DEKNAAC103706, a protein from Saccharomycetales, was the target here, and the sequence below may be one domain of it. The binder was a 66-residue miniprotein. The structures and the verdicts on binding were all computed, and none was measured, so whether any of these designs really binds is unknown.

Target sequence: MSRWYAKTNNPDYKIFLTTEKLKGEEMIEFAKSPEAGDVVYFGGTTRNSFRDKEVVSLSYEAHKGMALKTLVSLADQCMAKFNTATDRKIHKIAIAHRLGRVPTMEESVIIAISTSHREEGWQSSSWLLDRIKERAEIWKQEEYSDGSESWKENEGSNVPK

Starting binder: MTIELIAKVLKDVKSKAPYGNIMLELFEFKGKEYLTVQFLDDDNEVLSEVDYKLDDNGELVIVSES

Predicted complex (target, then binder):
Amino acid sequence: MSRWYAKTNNPDYKIFLTTEKLKGEEMIEFAKSPEAGDVVYFGGTTRNSFRDKEVVSLSYEAHKGMALKTLVSLADQCMAKFNTATDRKIHKIAIAHRLGRVPTMEESVIIAISTSHREEGWQSSSWLLDRIKERAEIWKQEEYSDGSESWKENEGSNVPK
Amino acid sequence: MTIELIAKVLKDVKSKAPYGNIMLELFEFKGKEYLTVQFLDDDNEVLSEVDYKLDDNGELVIVSES
Repeated sequence: MSRWYAKTNNPDYKIFLTTEKLKGEEMIEFAKSPEAGDVVYFGGTTRNSFRDKEVVSLSYEAHKGMALKTLVSLADQCMAKFNTATDRKIHKIAIAHRLGRVPTMEESVIIAISTSHREEGWQSSSWLLDRIKERAEIWKQEEYSDGSESWKENEGSNVPK
Repeated sequence: MTIELIAKVLKDVKSKAPYGNIMLELFEFKGKEYLTVQFLDDDNEVLSEVDYKLDDNGELVIVSES
């Protein structure tokens, strides 16, 4: 199995982890909604340098069960932050994170959100991205062209609140 | 905007900015479709932006750059 979906019955969510290359068009097409005038996409890619070393890839590991639950919880919080009982500003949320080795120039994370207006699209996607980086149980290792490695962890993101 | 055009745009954007984070926004205004592409730095601040309009032939036409 190369794709692990979040356990949720919400038809407006598409949330998964995968070892396969991410496809932004899949996430954008899911996010489209007849009632939404805006779709915002964010694609995070591997940087090409760090401390005078060329980055050749990132490797990502996750506690899949915990990470998927956290991603759903963050999507729920995002919906609650922007929606009210009488005003639905966010319509659909798509989140995909790649695990394993991610070559440079390929996405490690994609977010797509559909909203009624542009302003909440930018605000919600920025909020969600920051929370994913802060709280998701996903961490990365950078591999450099000289064969050395450096782990960058999200341990600070374990602070609840 | 069709899924095929979106896929082509994403490919073209990555060829122009292979290493950076990308923010992309599709929106409709007065029955016309628009696309904004933002190229981001490591702090996700905007380095540059290209705005497109989808013309009647299904082609993206640049309407603004910054």

The starting binder was modelled against a target strand running from Gly37 to Thr45, flanked by two helices. Its first strand paired backbone to backbone with that strand, binder Ile22, Leu24, Leu26 and Glu28 meeting target Gly43, Tyr41, Val39 and Gly37. Binder Met23 lay against target Val40, Phe42 and Trp122, while binder Glu25 formed a salt bridge with target Arg118. The binder's first helix ran beside target Glu25, Ile28 and Glu29, with Lys14 near Met105 and Glu107. Substitutions were then tried in rounds, each on the best design so far, the incumbent.

Round 1 combined p.Val13Ser and p.Lys14Ile, neighbours on the binder's first helix. Against the starting design, the pair was predicted to win on binding, by a plain margin, and it became the incumbent. Position 13 had no steady target contact before or after. Lys14 had formed a salt bridge with target Glu107 and a side-chain hydrogen bond to the backbone of Met105; Ile14 gave up both but lay against Thr45, Met105 and Glu107. Greasy contact may have repaid the lost charge pairing, though the pair was never split.

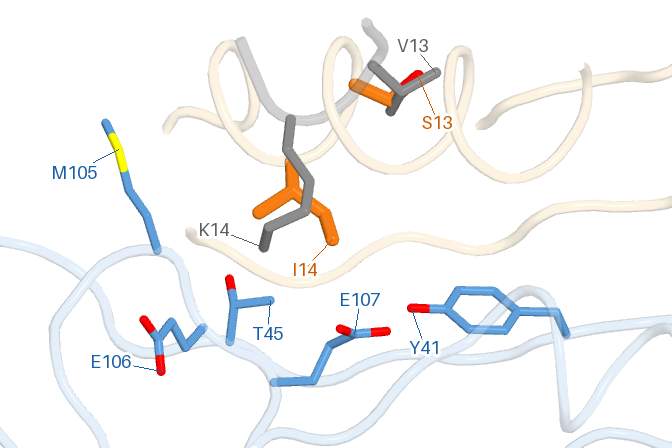
The close-up shows p.Lys14Ile and p.Val13Ser, with the old side chains gray, the new ones orange and target residues Tyr41, Thr45, Met105, Glu106 and Glu107 blue. Only one of the repeated predictions is pictured each time, with dashes for its possible hydrogen bonds; a bond that most other predictions lack is treated as absent in the text.

Round 2 introduced p.Ala7Tyr on the first helix and p.Leu40Trp on the second strand. Relative to the incumbent, predicted binding deteriorated sharply, and the incumbent stayed. Tyr7 still touched target Glu25, as Ala7 had. Trp40 kept Leu40's contact with Phe42 and added Trp122, but binder Met23 lost its own contact with Phe42. Added bulk may have crowded the interface; which substitution did the harm was not separated.

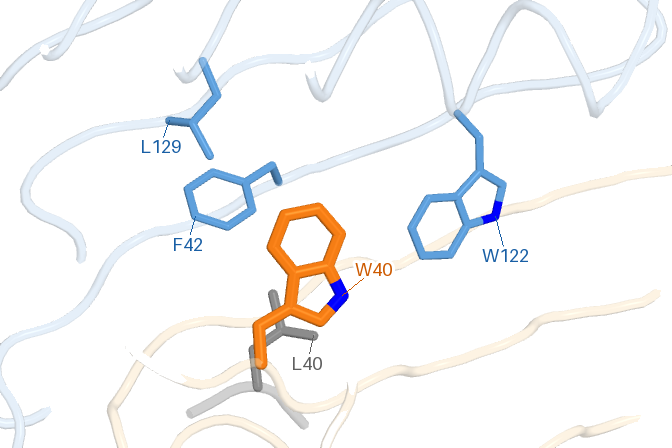
The close-up shows p.Leu40Trp beside target residues Phe42, Trp122 and Leu129.

Round 3 made a single change on the central strand, p.Glu25Asp. With it present, the binder's hold on the target was predicted to loosen greatly, so it was not kept. Glu25 had bridged to target Arg118 and touched Val40, while sitting close to the like-charged Asp38. No trustworthy placement came back for Asp25. The negative charge was preserved, so loss of charge cannot be the reason, and the contacts offer no other.

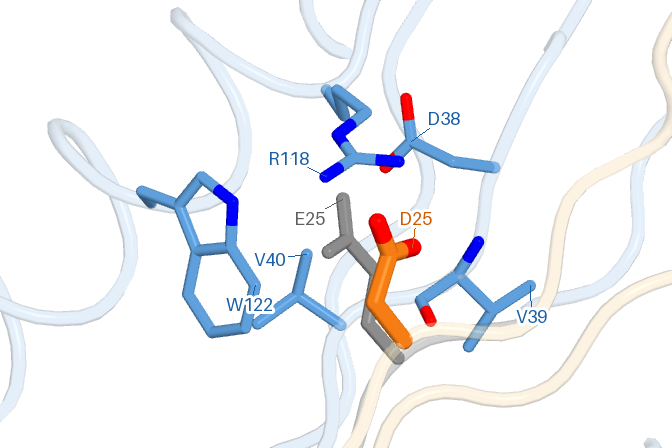
The close-up shows p.Glu25Asp beside target residues Asp38, Val39, Val40, Arg118 and Trp122.

Round 4 joined p.Ile14Val on the helix to p.Ile22Lys on the first strand. In this binder, the pair was predicted to reduce binding, and the incumbent stood. Val14 lost the steady contacts Ile14 had made with Thr45, Met105 and Glu107. Lys22 kept the backbone pairing with Gly43 but no longer lay against Tyr41. New contacts from binder Pro18 and Tyr19 to Met105, and from Leu26 to Lys32, did not make up the difference. Lost greasy contact is a plausible cause.

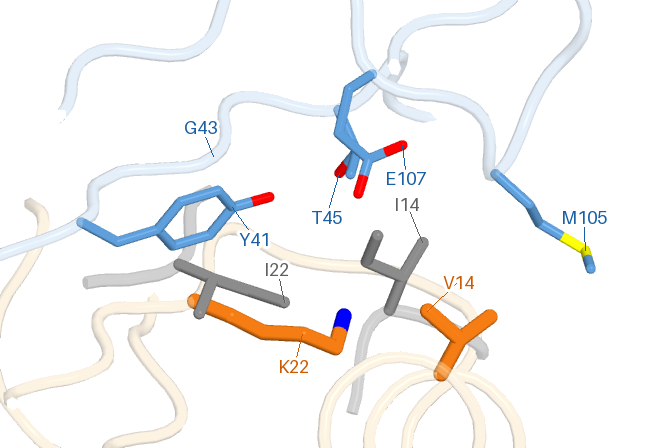
The close-up shows p.Ile22Lys and p.Ile14Val beside target residues Tyr41, Gly43, Thr45, Met105 and Glu107.

Round 5 changed two adjacent strand residues, p.Leu24Phe and p.Glu25Gln. Against the incumbent, the pair was predicted to lose on binding by a wide margin, and it was dropped. Leu24 had paired with the backbone of Tyr41 and rested on that residue; Glu25 had held Arg118. Neither replacement could be placed reliably. Gln25 is neutral and cannot form a salt bridge with Arg118, which may have contributed, but Phe24 may have too.

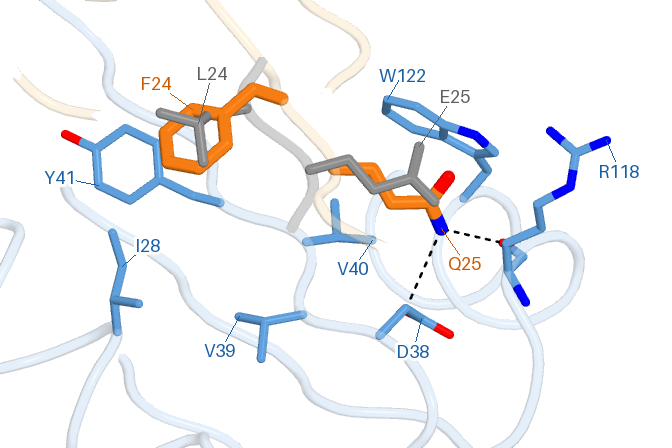
The close-up shows p.Glu25Gln and p.Leu24Phe beside target residues Ile28, Asp38, Val39, Val40, Tyr41, Arg118 and Trp122.

Round 6 brought p.Ile3Leu, near the start of the helix, and p.Gln38Leu on the second strand. Relative to the incumbent, predicted binding deteriorated, and nothing was carried forward. Leu3 kept target Glu25 but lost Glu29. Gln38 had only grazed Trp122, and Leu38 had no steady contact at all. Binder Asp42 and Asn44 gained contacts with Arg47 and Phe42, yet the verdict was still a loss. The missing Glu29 contact may have mattered, though the two changes were not tested apart.

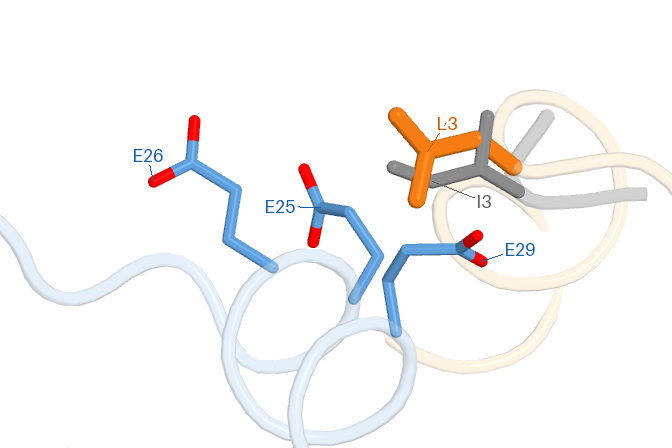
The close-up shows p.Ile3Leu beside target residues Glu25, Glu26 and Glu29.

Round 7 tested p.Phe27Thr, near the end of the first strand. With it present, the binder's hold was predicted to loosen greatly, and the incumbent remained. Phe27 had lain against target Arg118, whereas Thr27 had no dependable modelled position. Threonine is smaller and not aromatic, so the loss of a broad surface beside Arg118 is a reasonable inference.

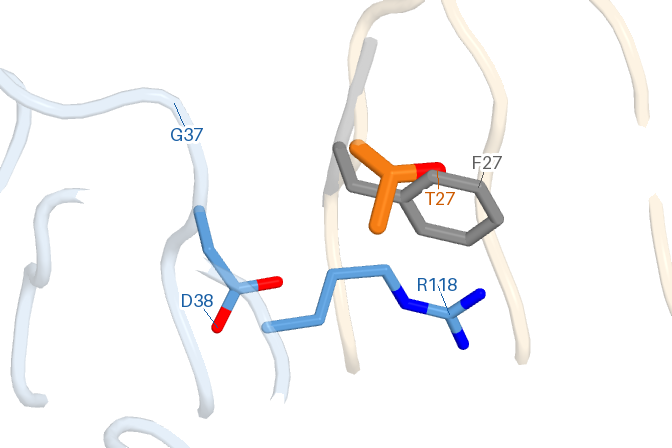
The close-up shows p.Phe27Thr laid onto the earlier design's pose, beside target residues Gly37, Asp38 and Arg118.

Round 8 returned to two earlier positions with p.Ile14Val and p.Ile22Leu. In this binder, the pair was predicted to reduce binding severely, and it was set aside. Ile14 had touched Thr45, Met105 and Glu107, and Ile22 had combined backbone pairing to Gly43 with contact on Tyr41. The new residues could not be placed with confidence. Both swaps kept a greasy side chain, so the contacts do not explain so large a fall.

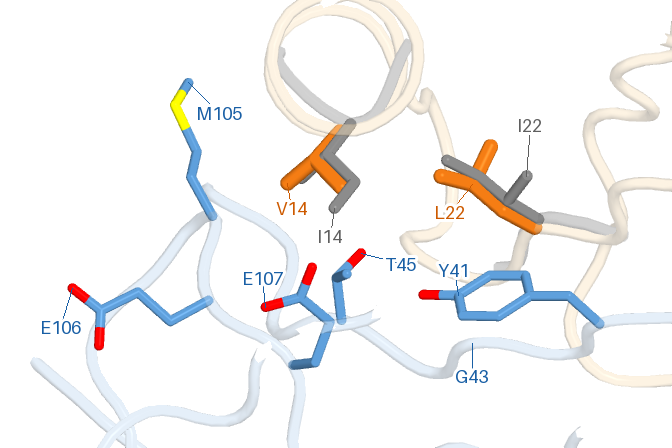
The close-up shows p.Ile14Val and p.Ile22Leu beside target residues Tyr41, Gly43, Thr45, Met105, Glu106 and Glu107.

Round 9 put p.Ile14Gln on the helix and p.Asp51Asn on the third strand. Against the incumbent, the pair was predicted to tie on binding, so the incumbent was kept. Gln14 held on to Glu107 but lost Thr45 and Met105. Position 51 had no steady target contact in either version. A polar side chain may therefore be tolerable at 14, though the partner change leaves some doubt.

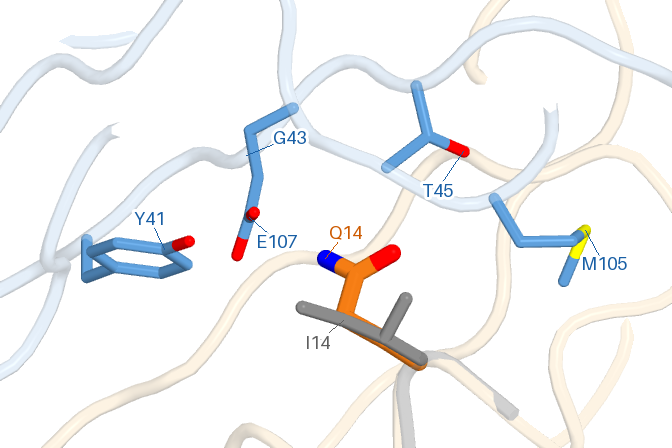
The close-up shows p.Ile14Gln beside target residues Tyr41, Gly43, Thr45, Met105 and Glu107.

Round 10 shortened one side chain on the second strand, p.Gln38Asn. Relative to the incumbent, predicted binding deteriorated sharply, and the change was discarded. Gln38 had made only marginal contact with target Trp122, and Asn38 had no reliable placement. The two side chains are chemically alike, so the contacts do not account for the size of the drop.

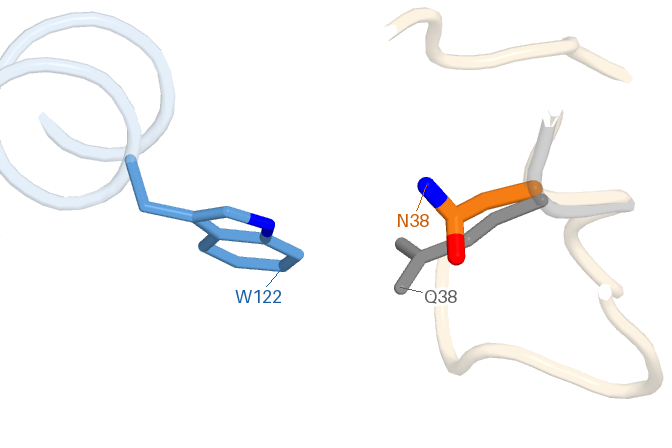
The close-up shows p.Gln38Asn laid onto the earlier design's pose, beside target residue Trp122.

Round 11 replaced a loop acid, p.Asp42Phe. With it present, the binder's hold was predicted to loosen greatly, and the incumbent was unchanged. Asp42 had formed a salt bridge with target Arg47; Phe42 in the binder could not be positioned confidently. Trading a negative charge for a greasy ring beside an arginine is the likeliest fault.

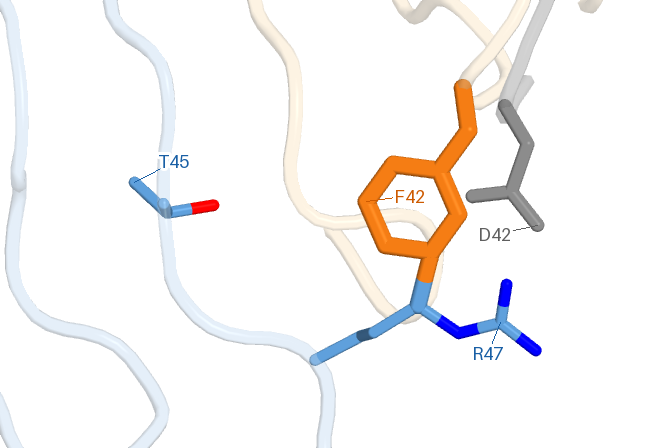
The close-up shows p.Asp42Phe beside target residues Thr45 and Arg47.

Round 12 paired p.Tyr19Gln, in the loop after the helix, with p.Glu25Lys. In this binder, the pair was predicted to reduce binding severely, and it was rejected. Tyr19 had made slight contact with Thr45 and Arg47, while Glu25 had bridged to Arg118. Neither new residue was placed dependably. Lys25 would set positive charge against Arg118, a probable source of repulsion, though Gln19 could have contributed.

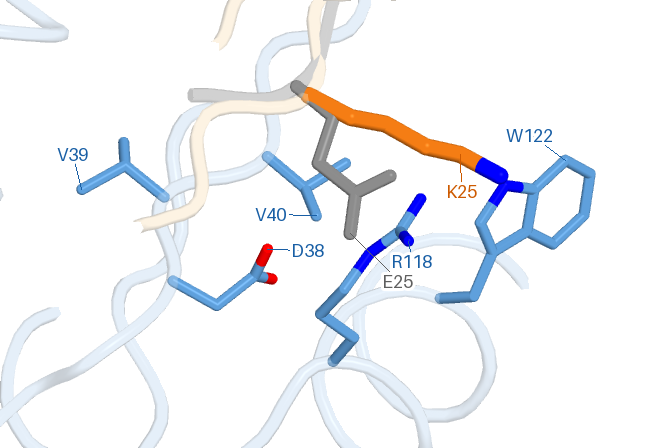
The close-up shows p.Glu25Lys laid onto the earlier design's pose, beside target residues Asp38, Val39, Val40, Arg118 and Trp122.

Round 13 combined p.Leu10Lys on the helix with p.Leu26Ile on the first strand. Against the incumbent, the pair was predicted to lose on binding by a wide margin, and it went no further. Leu10 had lain against target Gly24, Glu25 and Tyr41, and Leu26 had paired with the backbone of Val39. No firm pose emerged for either replacement. Lysine may have suited the greasy contact with Tyr41 poorly, but the effects cannot be separated.

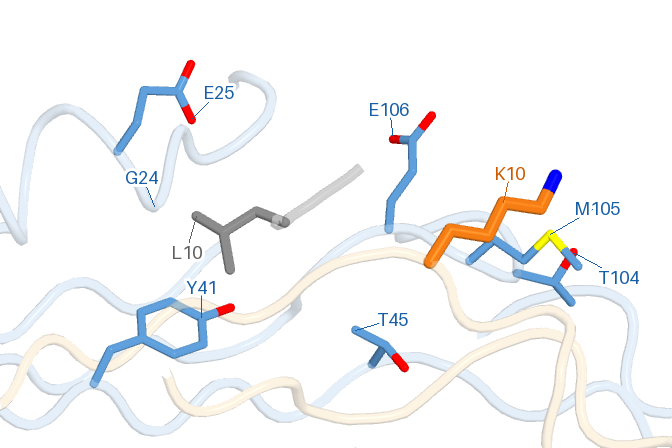
The close-up shows p.Leu10Lys laid onto the earlier design's pose, beside target residues Gly24, Glu25, Tyr41, Thr45, Thr104, Met105 and Glu106.

Round 14 revisited the start of the helix with p.Ile3Lys alone. Relative to the incumbent, predicted binding improved plainly, and the design with Lys3 became the new incumbent. Ile3 and Lys3 touched the same two target residues, Glu25 and Glu29. Both are acidic, so a positive side chain probably suits them better than a greasy one.

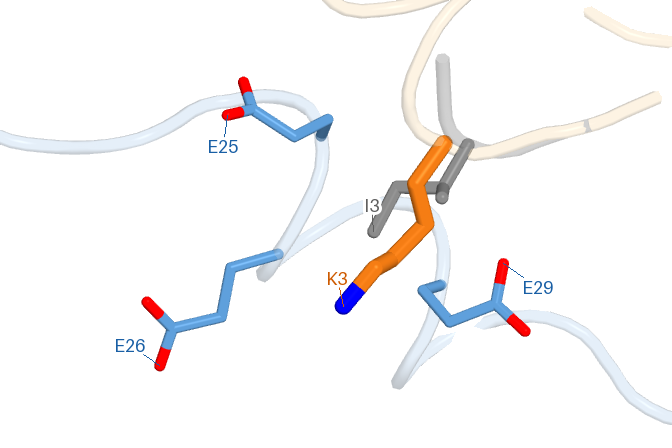
The close-up shows p.Ile3Lys beside target residues Glu25, Glu26 and Glu29.

Round 15 made a subtle change on the second strand, p.Leu40Ile. With it present, the binder's hold was predicted to loosen, and the incumbent held its place. Ile40 still touched Phe42, as Leu40 had. Elsewhere, binder Asn21 lost its side-chain hydrogen bond to the backbone of Thr45, which may account for part of the loss.

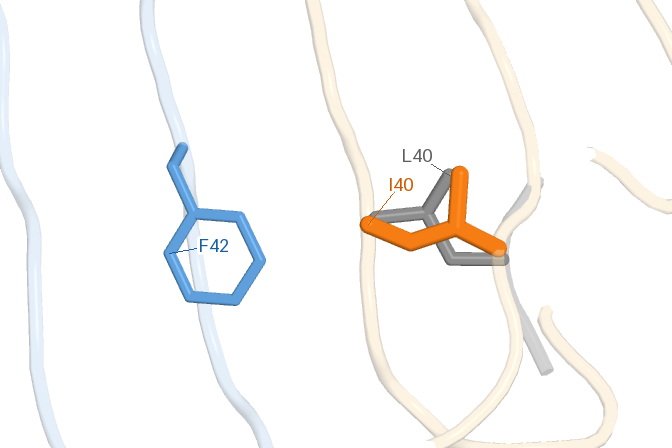
The close-up shows p.Leu40Ile beside target residue Phe42.

Round 16 lengthened the loop acid with p.Asp42Glu. In this binder, the change was predicted not to alter binding, and the incumbent was retained. Asp42's salt bridge with Arg47 disappeared, and Glu42 made no steady contact. Since the negative charge remained, general attraction to Arg47 may have been enough.

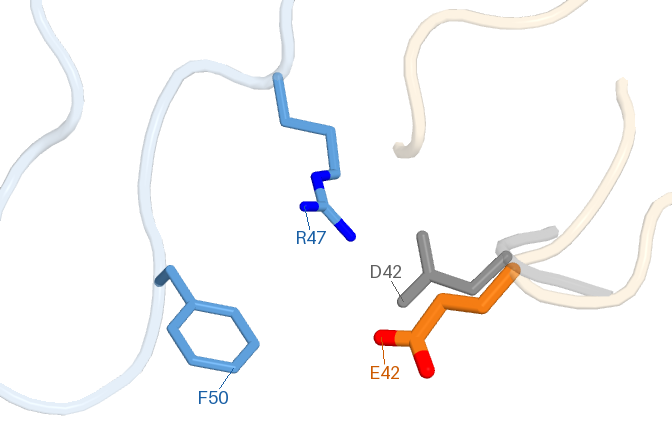
The close-up shows p.Asp42Glu beside target residues Arg47 and Phe50.

Round 17 coupled p.Leu10Ile on the helix with p.Glu25Asp on the strand. Against the incumbent, the pair was predicted to win on binding, by a plain margin, and it was carried forward. Ile10 kept Leu10's contacts with Gly24 and Tyr41. Asp25 kept the salt bridge with Arg118 and the contact with Val40, still close to Asp38, but lost a hydrogen bond to Trp122 while continuing to touch it. Binder Thr36 gained a hydrogen bond to Arg118, Phe27 gained contact with Asp38, and Met1 lost its backbone bond to Lys32. The extra hold on Arg118 may have helped. Aspartate had failed alone in round 3, before Lys3 and Ile10 were present, so its value appeared to depend on context.

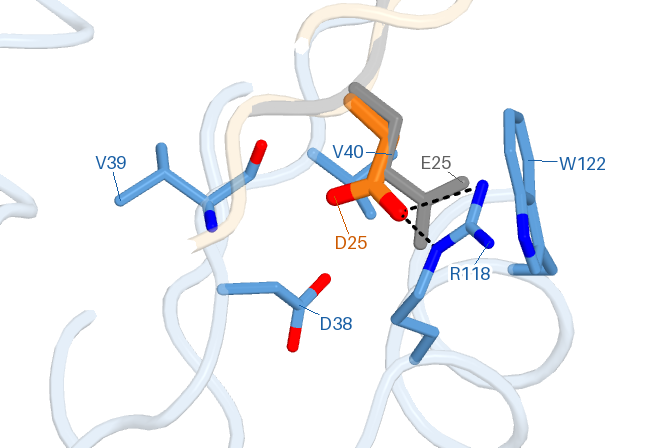
The close-up shows p.Glu25Asp beside target residues Asp38, Val39, Val40, Arg118 and Trp122.

Round 18 enlarged a small helix residue with p.Ala7Val. Relative to the incumbent, predicted binding persisted essentially unchanged, so Ala7 stayed. Both versions touched target Glu25, and binder Leu26 gained contact with Ile28. The slightly larger side chain seemed to be tolerated without being rewarded.

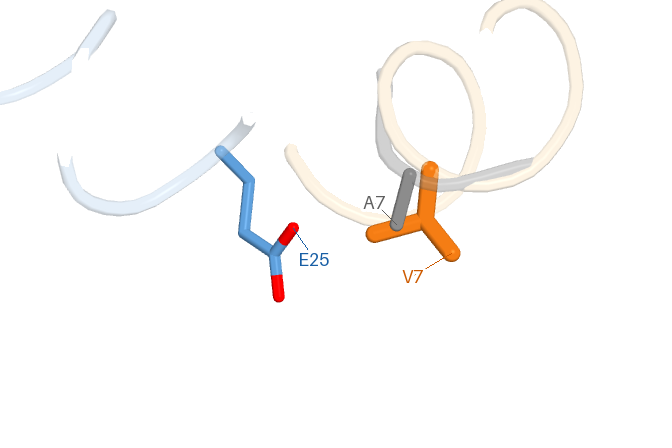
The close-up shows p.Ala7Val beside target residue Glu25.

The best design overall was the one from round 17, with Lys3, Ile10, Ser13, Ile14 and Asp25, and it was predicted to bind far better than the starting binder.

Final binder: MTKELIAKVIKDSISKAPYGNIMLDLFEFKGKEYLTVQFLDDDNEVLSEVDYKLDDNGELVIVSES

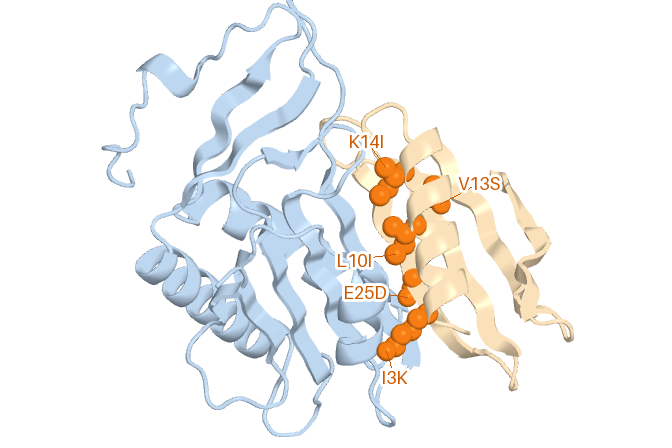
The whole final complex is shown with the target pale blue, the binder pale orange and the side chains that differ from the start as orange spheres.

Taken together, the predictions favored a binder strand paired along target residues 37 to 45, with greasy side chains at 22 and 24 over Tyr41 and Met23 near Phe42 and Trp122. At 22, both lysine and leucine accompanied losses, but always alongside valine at 14. An acid at 25 was favored to face Arg118: glutamine and lysine appeared only in losing pairs, and aspartate did well only in the later background. Phenylalanine at 27 was favored over threonine, also beside Arg118.

On the helix, the predictions favored lysine at 3, facing target Glu25 and Glu29, and a greasy residue at 10, near Tyr41. Position 14 was less clear: isoleucine arrived in a winning pair, glutamine in a tie and valine in two losing pairs. Alanine and valine served equally at 7. On the second strand, leucine at 40 was favored over isoleucine, and glutamine at 38 over asparagine, for reasons the contacts did not reveal. Near Arg47, either acid was acceptable at 42. The clearest things to avoid were an aromatic residue at 42, the loss of the aromatic ring at 27 and, more tentatively, positive charge facing Arg118.